Designing a minibinder against a Streptomycetaceae polyketide cyclase family protein

The site posed a problem of mixed chemistry: a binder had to cover exposed nonpolar side chains on a β-sheet while accommodating the charged arginines around them. The target was a polyketide cyclase/dehydrase/lipid transport protein from Streptomycetaceae. All structures and outcomes here were computed, not measured.

Target sequence: MSTLEEQIDIAAPVLAAWEQLHRVHEYPRFVDGVRSAHPHGRNLAHLGVAVGDAERSVDTEITDRGRGRVMAWRTLDSLRLSGAFALLPLDPRHTRLQIRVEYDPEAVHRAFGGPRGFAQAGAIERTVRADLRHFRELVEARVGAADGPPQEP

Starting binder, 90 residues: MSEKELFKLVDKYYSPKDARKVKEQIKALKDKGLTAEEIKEILEEPQNIIPKLFMREDLNEEAEDLIDELIDVSMAYRKKLKRQARKERQ

Structure prediction before any mutation:
């Protein structure tokens, strides 16, 4: 088993980031390689994931933990991918998002190393960092659009 | 590491009144199955341990509440330190 940890600071209140994490239908907007995402109830998601020119279904279980601090998730298939999004309020307008992903390197290599599969394992870290930047852009844009120019307290 | 070593860290970081409360929180967390190493990380680097702790499936709701409480105390202390350090440099 291997672990990936990344973080990013977001100019938004913690609740705004938390709400964006739970808009599962919007995951294709920031998670590279996710073409569709459909929530099923509160704790399940059906993802369509790109593998070359094809799309593969990945079922994911989602569990909120830590009273709005952590969104944990795991795949329900042989991919054996699990992780957590953790939110840390830095101040009323700034939030740190941390991601931890635990994965089986052989299972990830098989899934990503297919004929038209996702990039090699070394590219996973770059992809996750890029996804975090896109997530930040979405949250910050939504906060800016909702509130107009930032106002003092 | 031992509980005694943890309590020395708490005495280093907090006033006697606050330290007493934090030590009670630590004892409760140990009863819920957190290791001394995990508790030390909450006290010193709370931002680093949160995703790992909350991926544990053996924690019940009461344990998570206790963890959240100590994290909040630790982060408030660290925020205070950052503010003080900034004033001393200016």
């Amino acid at each position: 088993m291997s672990t990936l940890e990344e973080q990013i600071d977001i100019a938004a209140p913690v609740l705004a980031a938390w709400e964006q994490l739970h808009r599962v239908h919007e995951y294709p907007r920031f998670v590279d390689g996710v073409r569709s995402a459909h929530p099923h109830g509160r704790n399940l998601a059906h993802l369509g994931v790109a593998v070359g020119d094809a799309e593969r279904s990945v079922d994911t279980e989602i569990t909120d933990r830590g009273r709005g601090r952590v969104m944990a998730w795991r795949t329900l298939d042989s991919l054996r991918l699990s992780g957590a999004f953790a939110l840390l309020p830095l101040d009323p307008r700034h939030t740190r998002l941390q991601i931890r992903v635990e994965y089986d390197p052989e299972a990830v290599h098989r899934a990503f190393g297919g004929p038209r599969g996702f990039a090699q394992a070394g590219a996973i870290e770059r992809t996750v960092r890029a996804d975090l930047r896109h997530f930040r852009e979405l949250v910050e844009a939504r906060v800016g659009a909702a509130d107009g120019p930032p106002q003092e307290p | 590491m031992s509980e005694k070593e943890l309590f020395k860290l708490v005495d280093k970081y907090y006033s006697p009144k606050d330290a007493r409360k934090v030590k009670e929180q630590i004892k409760a967390l140990k009863d819920k199955g957190l290791t001394a190493e995990e508790i030390k990380e909450i006290l010193e680097e709370p931002q680093n341990i949160i995703p790992k702790l909350f991926m544990r499936e053996d924690l019940n709701e009461e344990a998570e509440d206790l963890i959240d409480e100590l994290i909040d105390v630790s982060m408030a202390y660290r925020k205070k330190l950052k503010r003080q350090a900034r004033k001393e440099r200016q």

In the starting model, binder helix 3 laid Pro51, Phe54 and Met55 against the sheet, while acidic residues on helix 4 paired with target Arg65, Arg67 and Arg69. This design was the first lead, and a script made each variant from the current lead.

1. Lysine 52 to leucine made for a worse predicted binder. Binder Lys52 had rested against target Arg100, and the variant could not be placed reliably. A branched, nonpolar side chain may have suited this position less than a flexible, charged one.

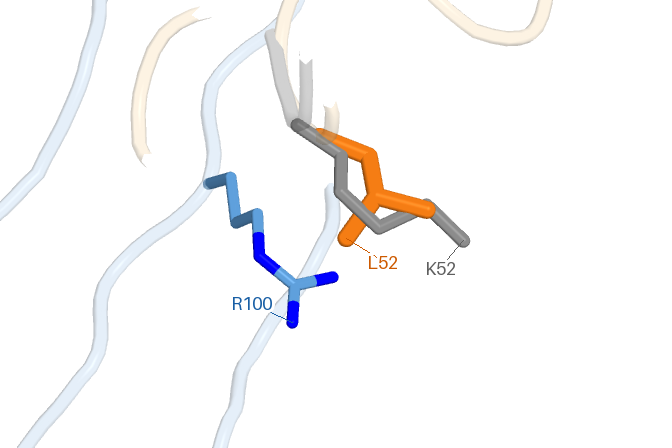
Lysine 52 to leucine beside target Arg100, with the old side chain gray, the new one orange and target residues blue. Each close-up shows one of several predicted models, with close polar atoms joined by dashes; the discussion ignores those that don't recur across predictions.

2. With lysine 52 to serine, methionine 55 to tyrosine and glutamate 64 to glutamine in place, predicted engagement was far worse than for the current lead. No dependable complex emerged. Binder Lys52 and Met55 had both touched target Arg100, and glutamine could not keep the salt bridge from binder Glu64 to target Arg65. Any of these changes could have contributed.

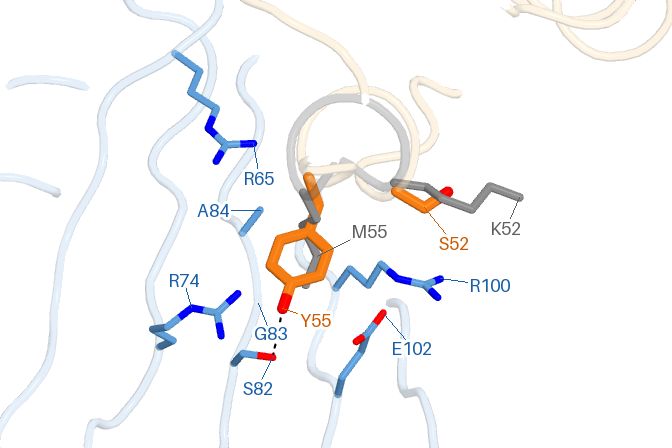
Methionine 55 to tyrosine and lysine 52 to serine, near target Ala84, Arg100 and Glu102.

3. Glutamine 47 to glycine left predicted binding about where it was, and the lead stood. The backbone hydrogen bond to target Gln98 survived, suggesting that the binder's side chain added little in this arrangement.

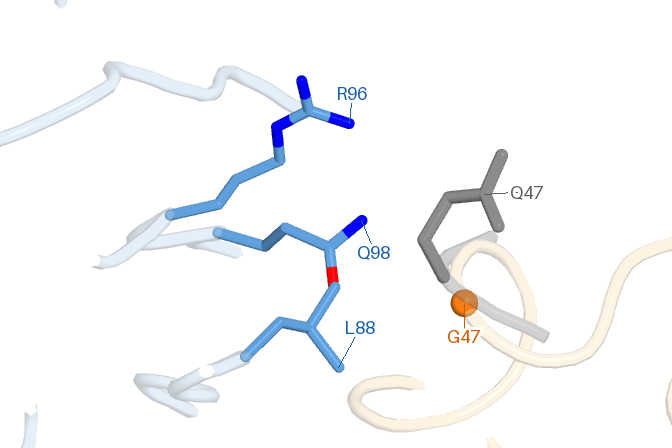
Glutamine 47 to glycine, near target Leu88, Arg96 and Gln98.

4. Glutamine 47 to isoleucine, proline 51 to phenylalanine and aspartate 65 to glutamine made for a worse predicted binder. Its placement was uncertain. Helix 3 had changed where it met target Gln98, and binder Asp65 had given up the charge that paired with target Arg67, but these effects could not be separated.

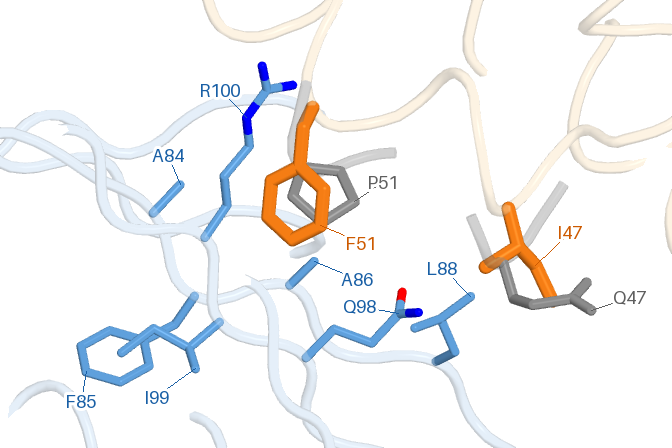
Proline 51 to phenylalanine and glutamine 47 to isoleucine, near target Ala86, Leu88 and Gln98.

5. With proline 51 to phenylalanine alone, predicted engagement improved, and this variant became the current lead. Binder Pro51 had touched target Ala86, Gln98 and Arg100; phenylalanine kept these and reached Ala84, Phe85 and Ile99. The ring probably filled space above the small alanines, and removing proline may also have eased the helix. Binder Phe54 gained contact with target Arg69, while binder Lys52 and Met55 lost some packing. The previous variant's setback therefore seemed to involve its other replacements.

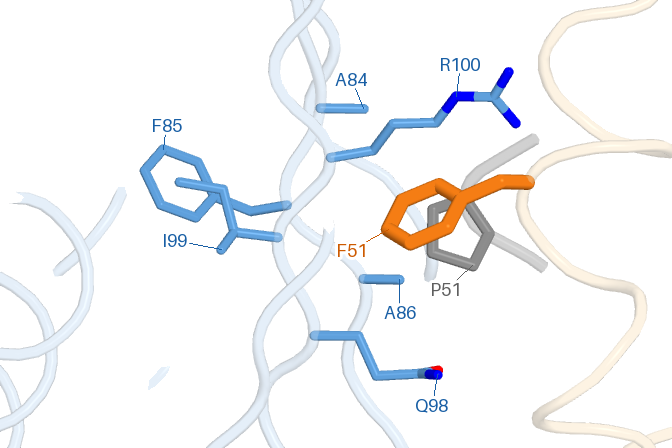
Proline 51 to phenylalanine, with target Ala84, Phe85, Ala86, Gln98, Ile99 and Arg100.

6. Phenylalanine 51 to alanine, phenylalanine 54 to methionine and methionine 75 to lysine pushed predicted binding downward. Binder Ala51 reached only target Arg100, and binder Lys75 lost methionine's contact with target Leu88. Binder Met54 kept most of its predecessor's contacts, though not target Arg69. Reduced nonpolar coverage was a plausible cause.

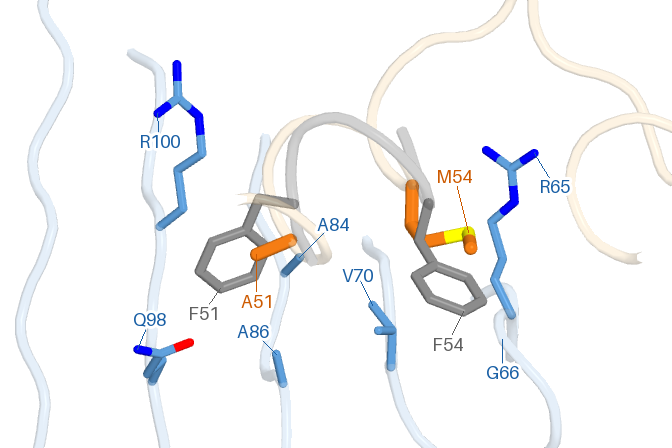
Phenylalanine 54 to methionine and phenylalanine 51 to alanine, near target Val70, Ala86 and Arg100.

7. Phenylalanine 51 to tyrosine, isoleucine 71 to glutamine and aspartate 72 to serine made for a far worse predicted binder. The model gave no trustworthy arrangement. Target Arg69 had been held by packing from binder Ile71 and a salt bridge from binder Asp72. Disturbing that support, or burying the new tyrosine hydroxyl, may have been costly.

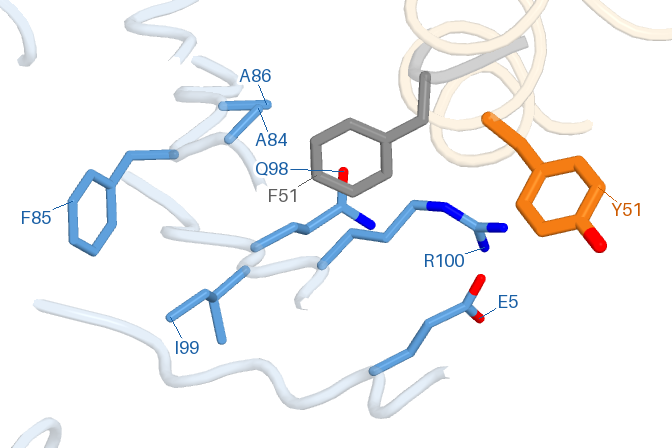
Phenylalanine 51 to tyrosine, near target Glu5, Ala86 and Gln98.

8. With glutamate 64 to histidine in place, the target was predicted to be engaged about as well as by the current lead, which was retained. Binder His64 still lay against target Arg65 but formed no salt bridge, so that charge pair appeared dispensable.

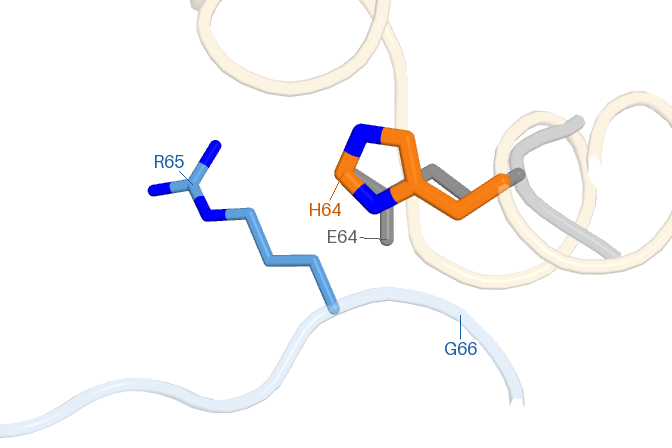
Glutamate 64 to histidine, beside target Arg65 and Gly66.

9. Glutamine 47 to methionine, phenylalanine 54 to isoleucine and glutamate 64 to proline pushed predicted binding sharply downward. No clear docking remained. Binder Phe54 had covered target Arg65, Gly66, Arg69 and Val70, a patch that isoleucine might not span. Proline, lacking a backbone amide hydrogen, could also have disturbed helix 4.

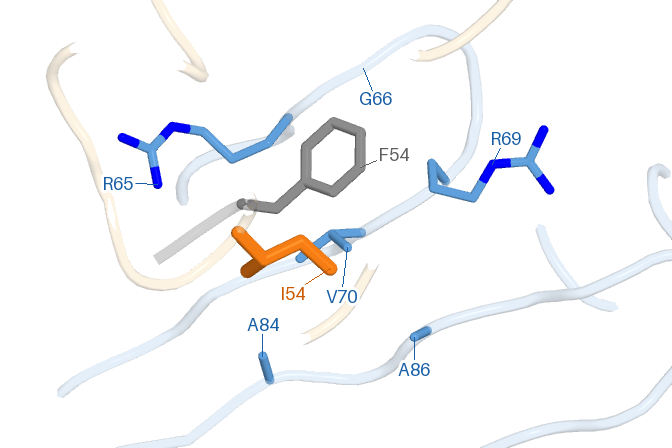
Phenylalanine 54 to isoleucine, overlaid on the earlier design's pose, near target Arg65, Arg69 and Val70.

10. Isoleucine 39 to leucine, phenylalanine 51 to leucine and methionine 55 to phenylalanine made for a far worse predicted binder. Its contacts could not be assigned. Binder Ile39 had made no lasting contact, and binder Met55 had only grazed target Arg65 and Ala84. Losing the broadly packed ring at position 51 was thus a reasonable, unproven explanation.

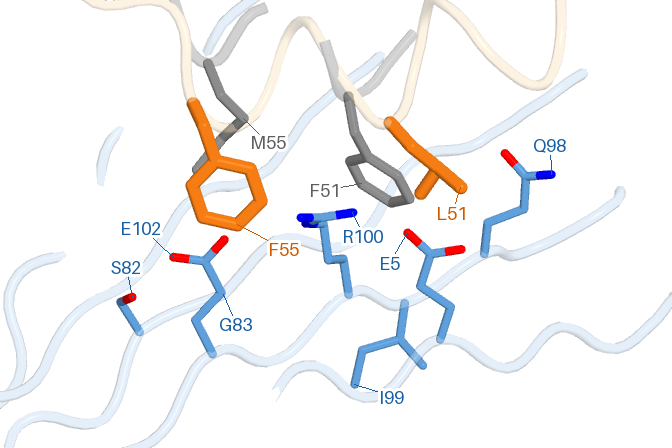
Phenylalanine 51 to leucine and methionine 55 to phenylalanine, near target Gly83, Gln98 and Arg100.

11. With phenylalanine 51 to isoleucine, phenylalanine 54 to methionine and methionine 55 to phenylalanine in place, predicted engagement fell far below the current lead's. The rings that had covered target Ala86 and Val70 were gone, and no convincing complex formed. All the new side chains were nonpolar, suggesting that shape mattered beyond hydrophobicity.

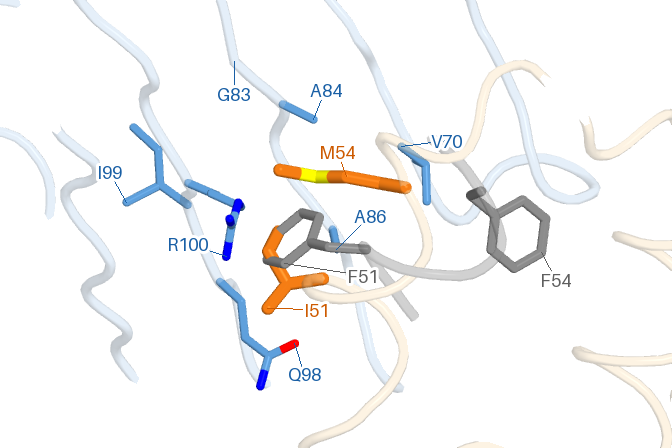
Phenylalanine 51 to isoleucine and phenylalanine 54 to methionine, near target Val70, Ala86 and Gln98.

12. Phenylalanine 54 to tryptophan, methionine 55 to serine and isoleucine 71 to aspartate drove predicted binding steeply downward. The binder's position was unresolved. Tryptophan may have crowded the patch around target Val70, while aspartate removed the nonpolar surface that binder Ile71 had offered target Arg69.

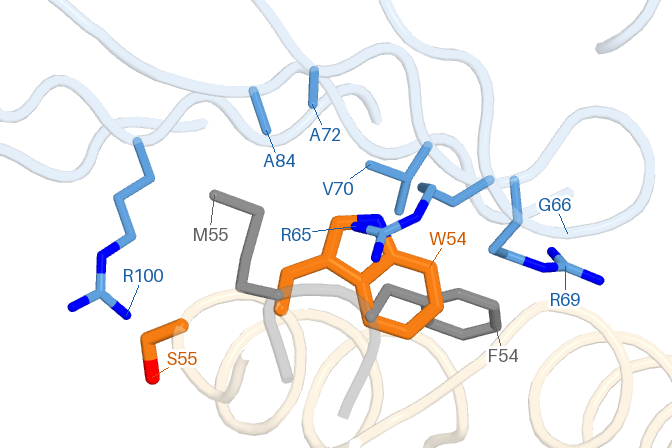
Phenylalanine 54 to tryptophan and methionine 55 to serine, overlaid on the earlier design's pose, near target Arg69, Val70 and Ala84.

13. Phenylalanine 51 to valine, glutamate 64 to proline and aspartate 72 to alanine made for a far worse predicted binder. No reliable geometry was found. Likely liabilities included valine's short reach across the sheet, proline in helix 4 and removal of the salt bridge from binder Asp72 to target Arg69.

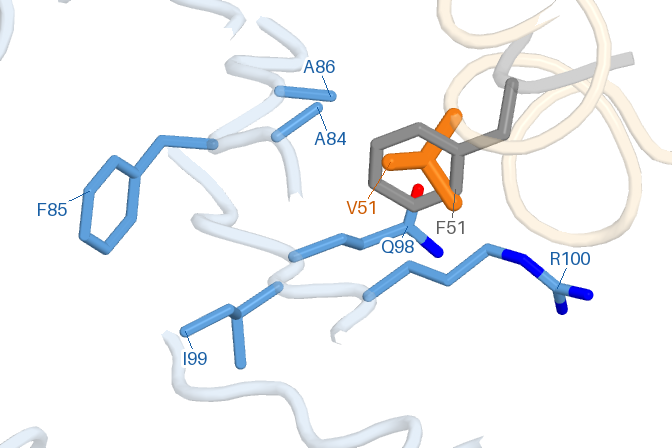
Phenylalanine 51 to valine, near target Ala84, Ala86 and Gln98.

14. With proline 46 to leucine, methionine 55 to phenylalanine and arginine 78 to methionine in place, predicted engagement was far better, and this variant became the current lead. The binder shifted. Its Phe55 covered target Ala84, Ala86, Gln98 and Arg100, where methionine had made only glancing contact, and its Phe51 moved toward target Leu88 and Arg96. Binder Arg78 had sat near the like charge of target Arg96; now binder Met78 touched target Leu90, and binder Glu44 paired with that arginine. Binder Leu46, like the proline, made no persistent contact. Wider aromatic coverage and relief of repulsion probably helped, although no replacement was tested alone. Phe55 had earlier appeared in poor variants that lacked Phe51, consistent with the rings working together.

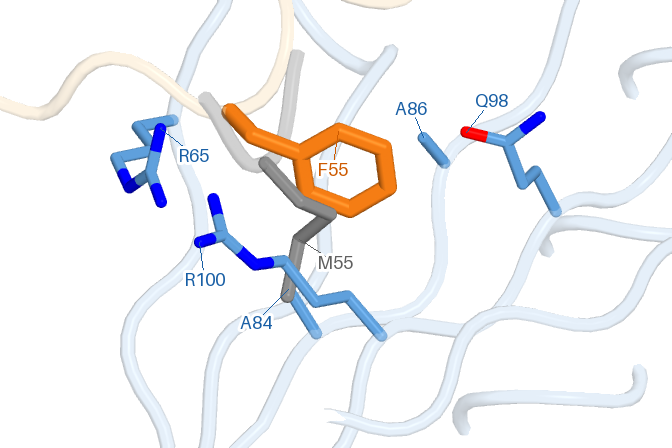
Methionine 55 to phenylalanine, with the old binder overlaid on the new pose, near target Ala84, Ala86, Gln98 and Arg100.

15. Phenylalanine 51 to leucine, phenylalanine 55 to tyrosine and glutamate 61 to tyrosine pushed predicted binding far downward. The variant had no well-defined placement. Both binder rings over target Ala86 and Gln98 had been altered, and the salt bridge from binder Glu61 to target Arg67 was no longer possible. Packing and charge pairing may both have suffered.

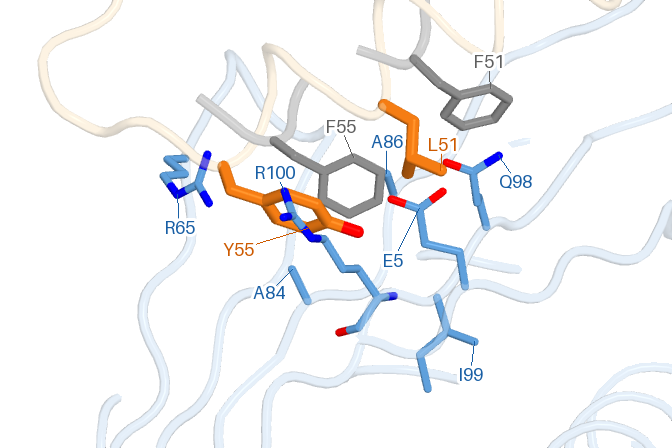
Phenylalanine 55 to tyrosine and phenylalanine 51 to leucine, overlaid on the earlier design's pose, near target Ala86, Gln98 and Arg100.

16. Lysine 30 to alanine, glutamine 47 to arginine and phenylalanine 54 to methionine made for a better predicted binder, which became the current lead. Binder Gln47 had touched target Leu88 and hydrogen-bonded to target Arg96. Arginine kept the Leu88 contact and added packing on target Leu90 and a hydrogen bond to its backbone, despite the like charge of Arg96 nearby. Binder Met54 retained target Arg69 and Val70 but released Ala86 and Leu88, while binder Phe55 gained a backbone hydrogen bond to target Arg65. Binder position 30 stayed out of contact. The new interactions may have outweighed the losses, but credit could not be assigned to one replacement.

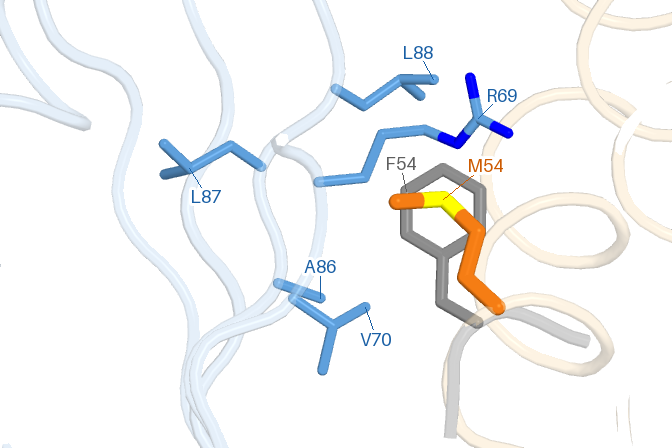
Phenylalanine 54 to methionine, near target Arg69, Val70, Ala86 and Leu88.

17. With phenylalanine 51 to tryptophan, aspartate 68 to glutamate and isoleucine 71 to asparagine in place, predicted engagement was far worse. The binder moved, and its Trp51 packed broadly and hydrogen-bonded to target Glu5. However, binder positions 51 and 71 both left target Leu88, with Asn71 bonding to target Gln98 instead. Binder Glu68 kept the bridge to target Arg69 but lost Arg67, and binder Arg47 let go of target Leu90. The new polar contacts apparently did not repay these losses.

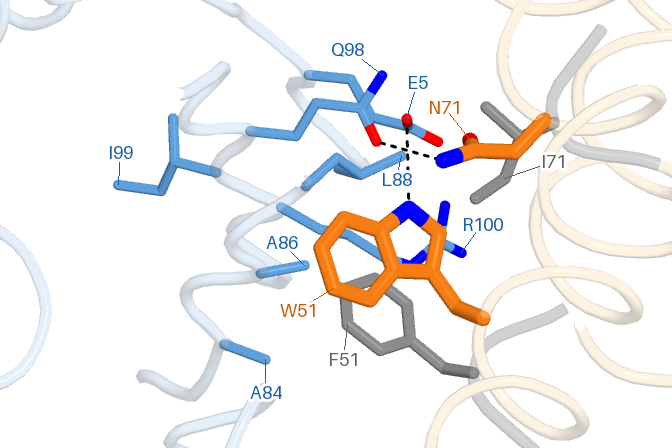
Phenylalanine 51 to tryptophan and isoleucine 71 to asparagine, with the old binder overlaid on the new pose, near target Glu5, Leu88 and Gln98.

18. Alanine 30 to proline, glutamate 37 to aspartate and arginine 47 to tyrosine moved predicted binding essentially nowhere, and the lead stood. Binder positions 30 and 37 made no stable target contact. Binder Tyr47 kept the packing on target Leu88 and Leu90, shedding both the backbone hydrogen bond and the like charge near target Arg96, changes that may have offset each other.

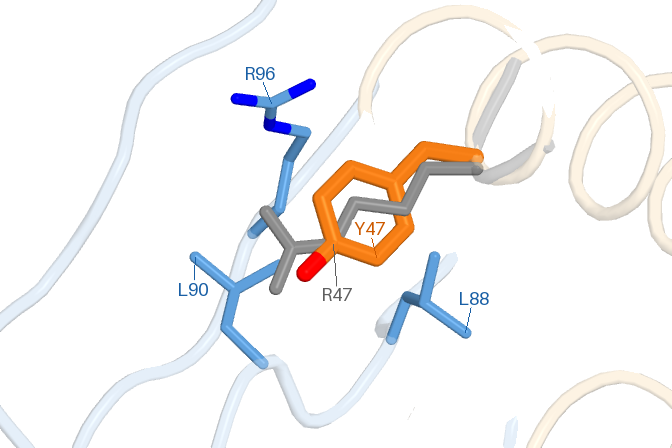
Arginine 47 to tyrosine, near target Leu88, Leu90 and Arg96.

The best design was variant 16, predicted to bind far better than the start. It carried Phe51 from variant 5 and Leu46, Phe55 and Met78 from variant 14, along with its own Ala30, Arg47 and Met54.

Final sequence: MSEKELFKLVDKYYSPKDARKVKEQIKALADKGLTAEEIKEILEELRNIIFKLMFREDLNEEAEDLIDELIDVSMAYMKKLKRQARKERQ

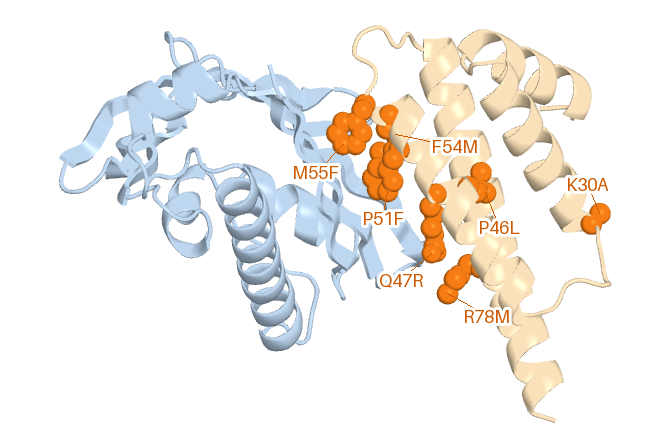
The final complex, with the target pale blue, the binder pale orange and side chains that differ from the start as orange spheres.

The predictions favored a nonpolar center with phenylalanines at binder positions 51 and 55, lying across target Ala86 and Gln98. Around them, they favored methionine or phenylalanine at binder position 54 against target Val70, a large side chain at position 47 reaching target Leu88 and Leu90, and nonpolar residues at positions 71 and 75 along those same leucines. At the rim they favored acids, with binder Glu44 facing target Arg96, and binder Glu61, Glu64, Asp65 and Asp68 facing target Arg67 and Arg69.

They disfavored leucine at binder position 52 in the starting design, and every variant that replaced Phe51, made position 71 polar or put proline at position 64. Those last warnings came from combined replacements, so the predicted cost of each alone remained uncertain.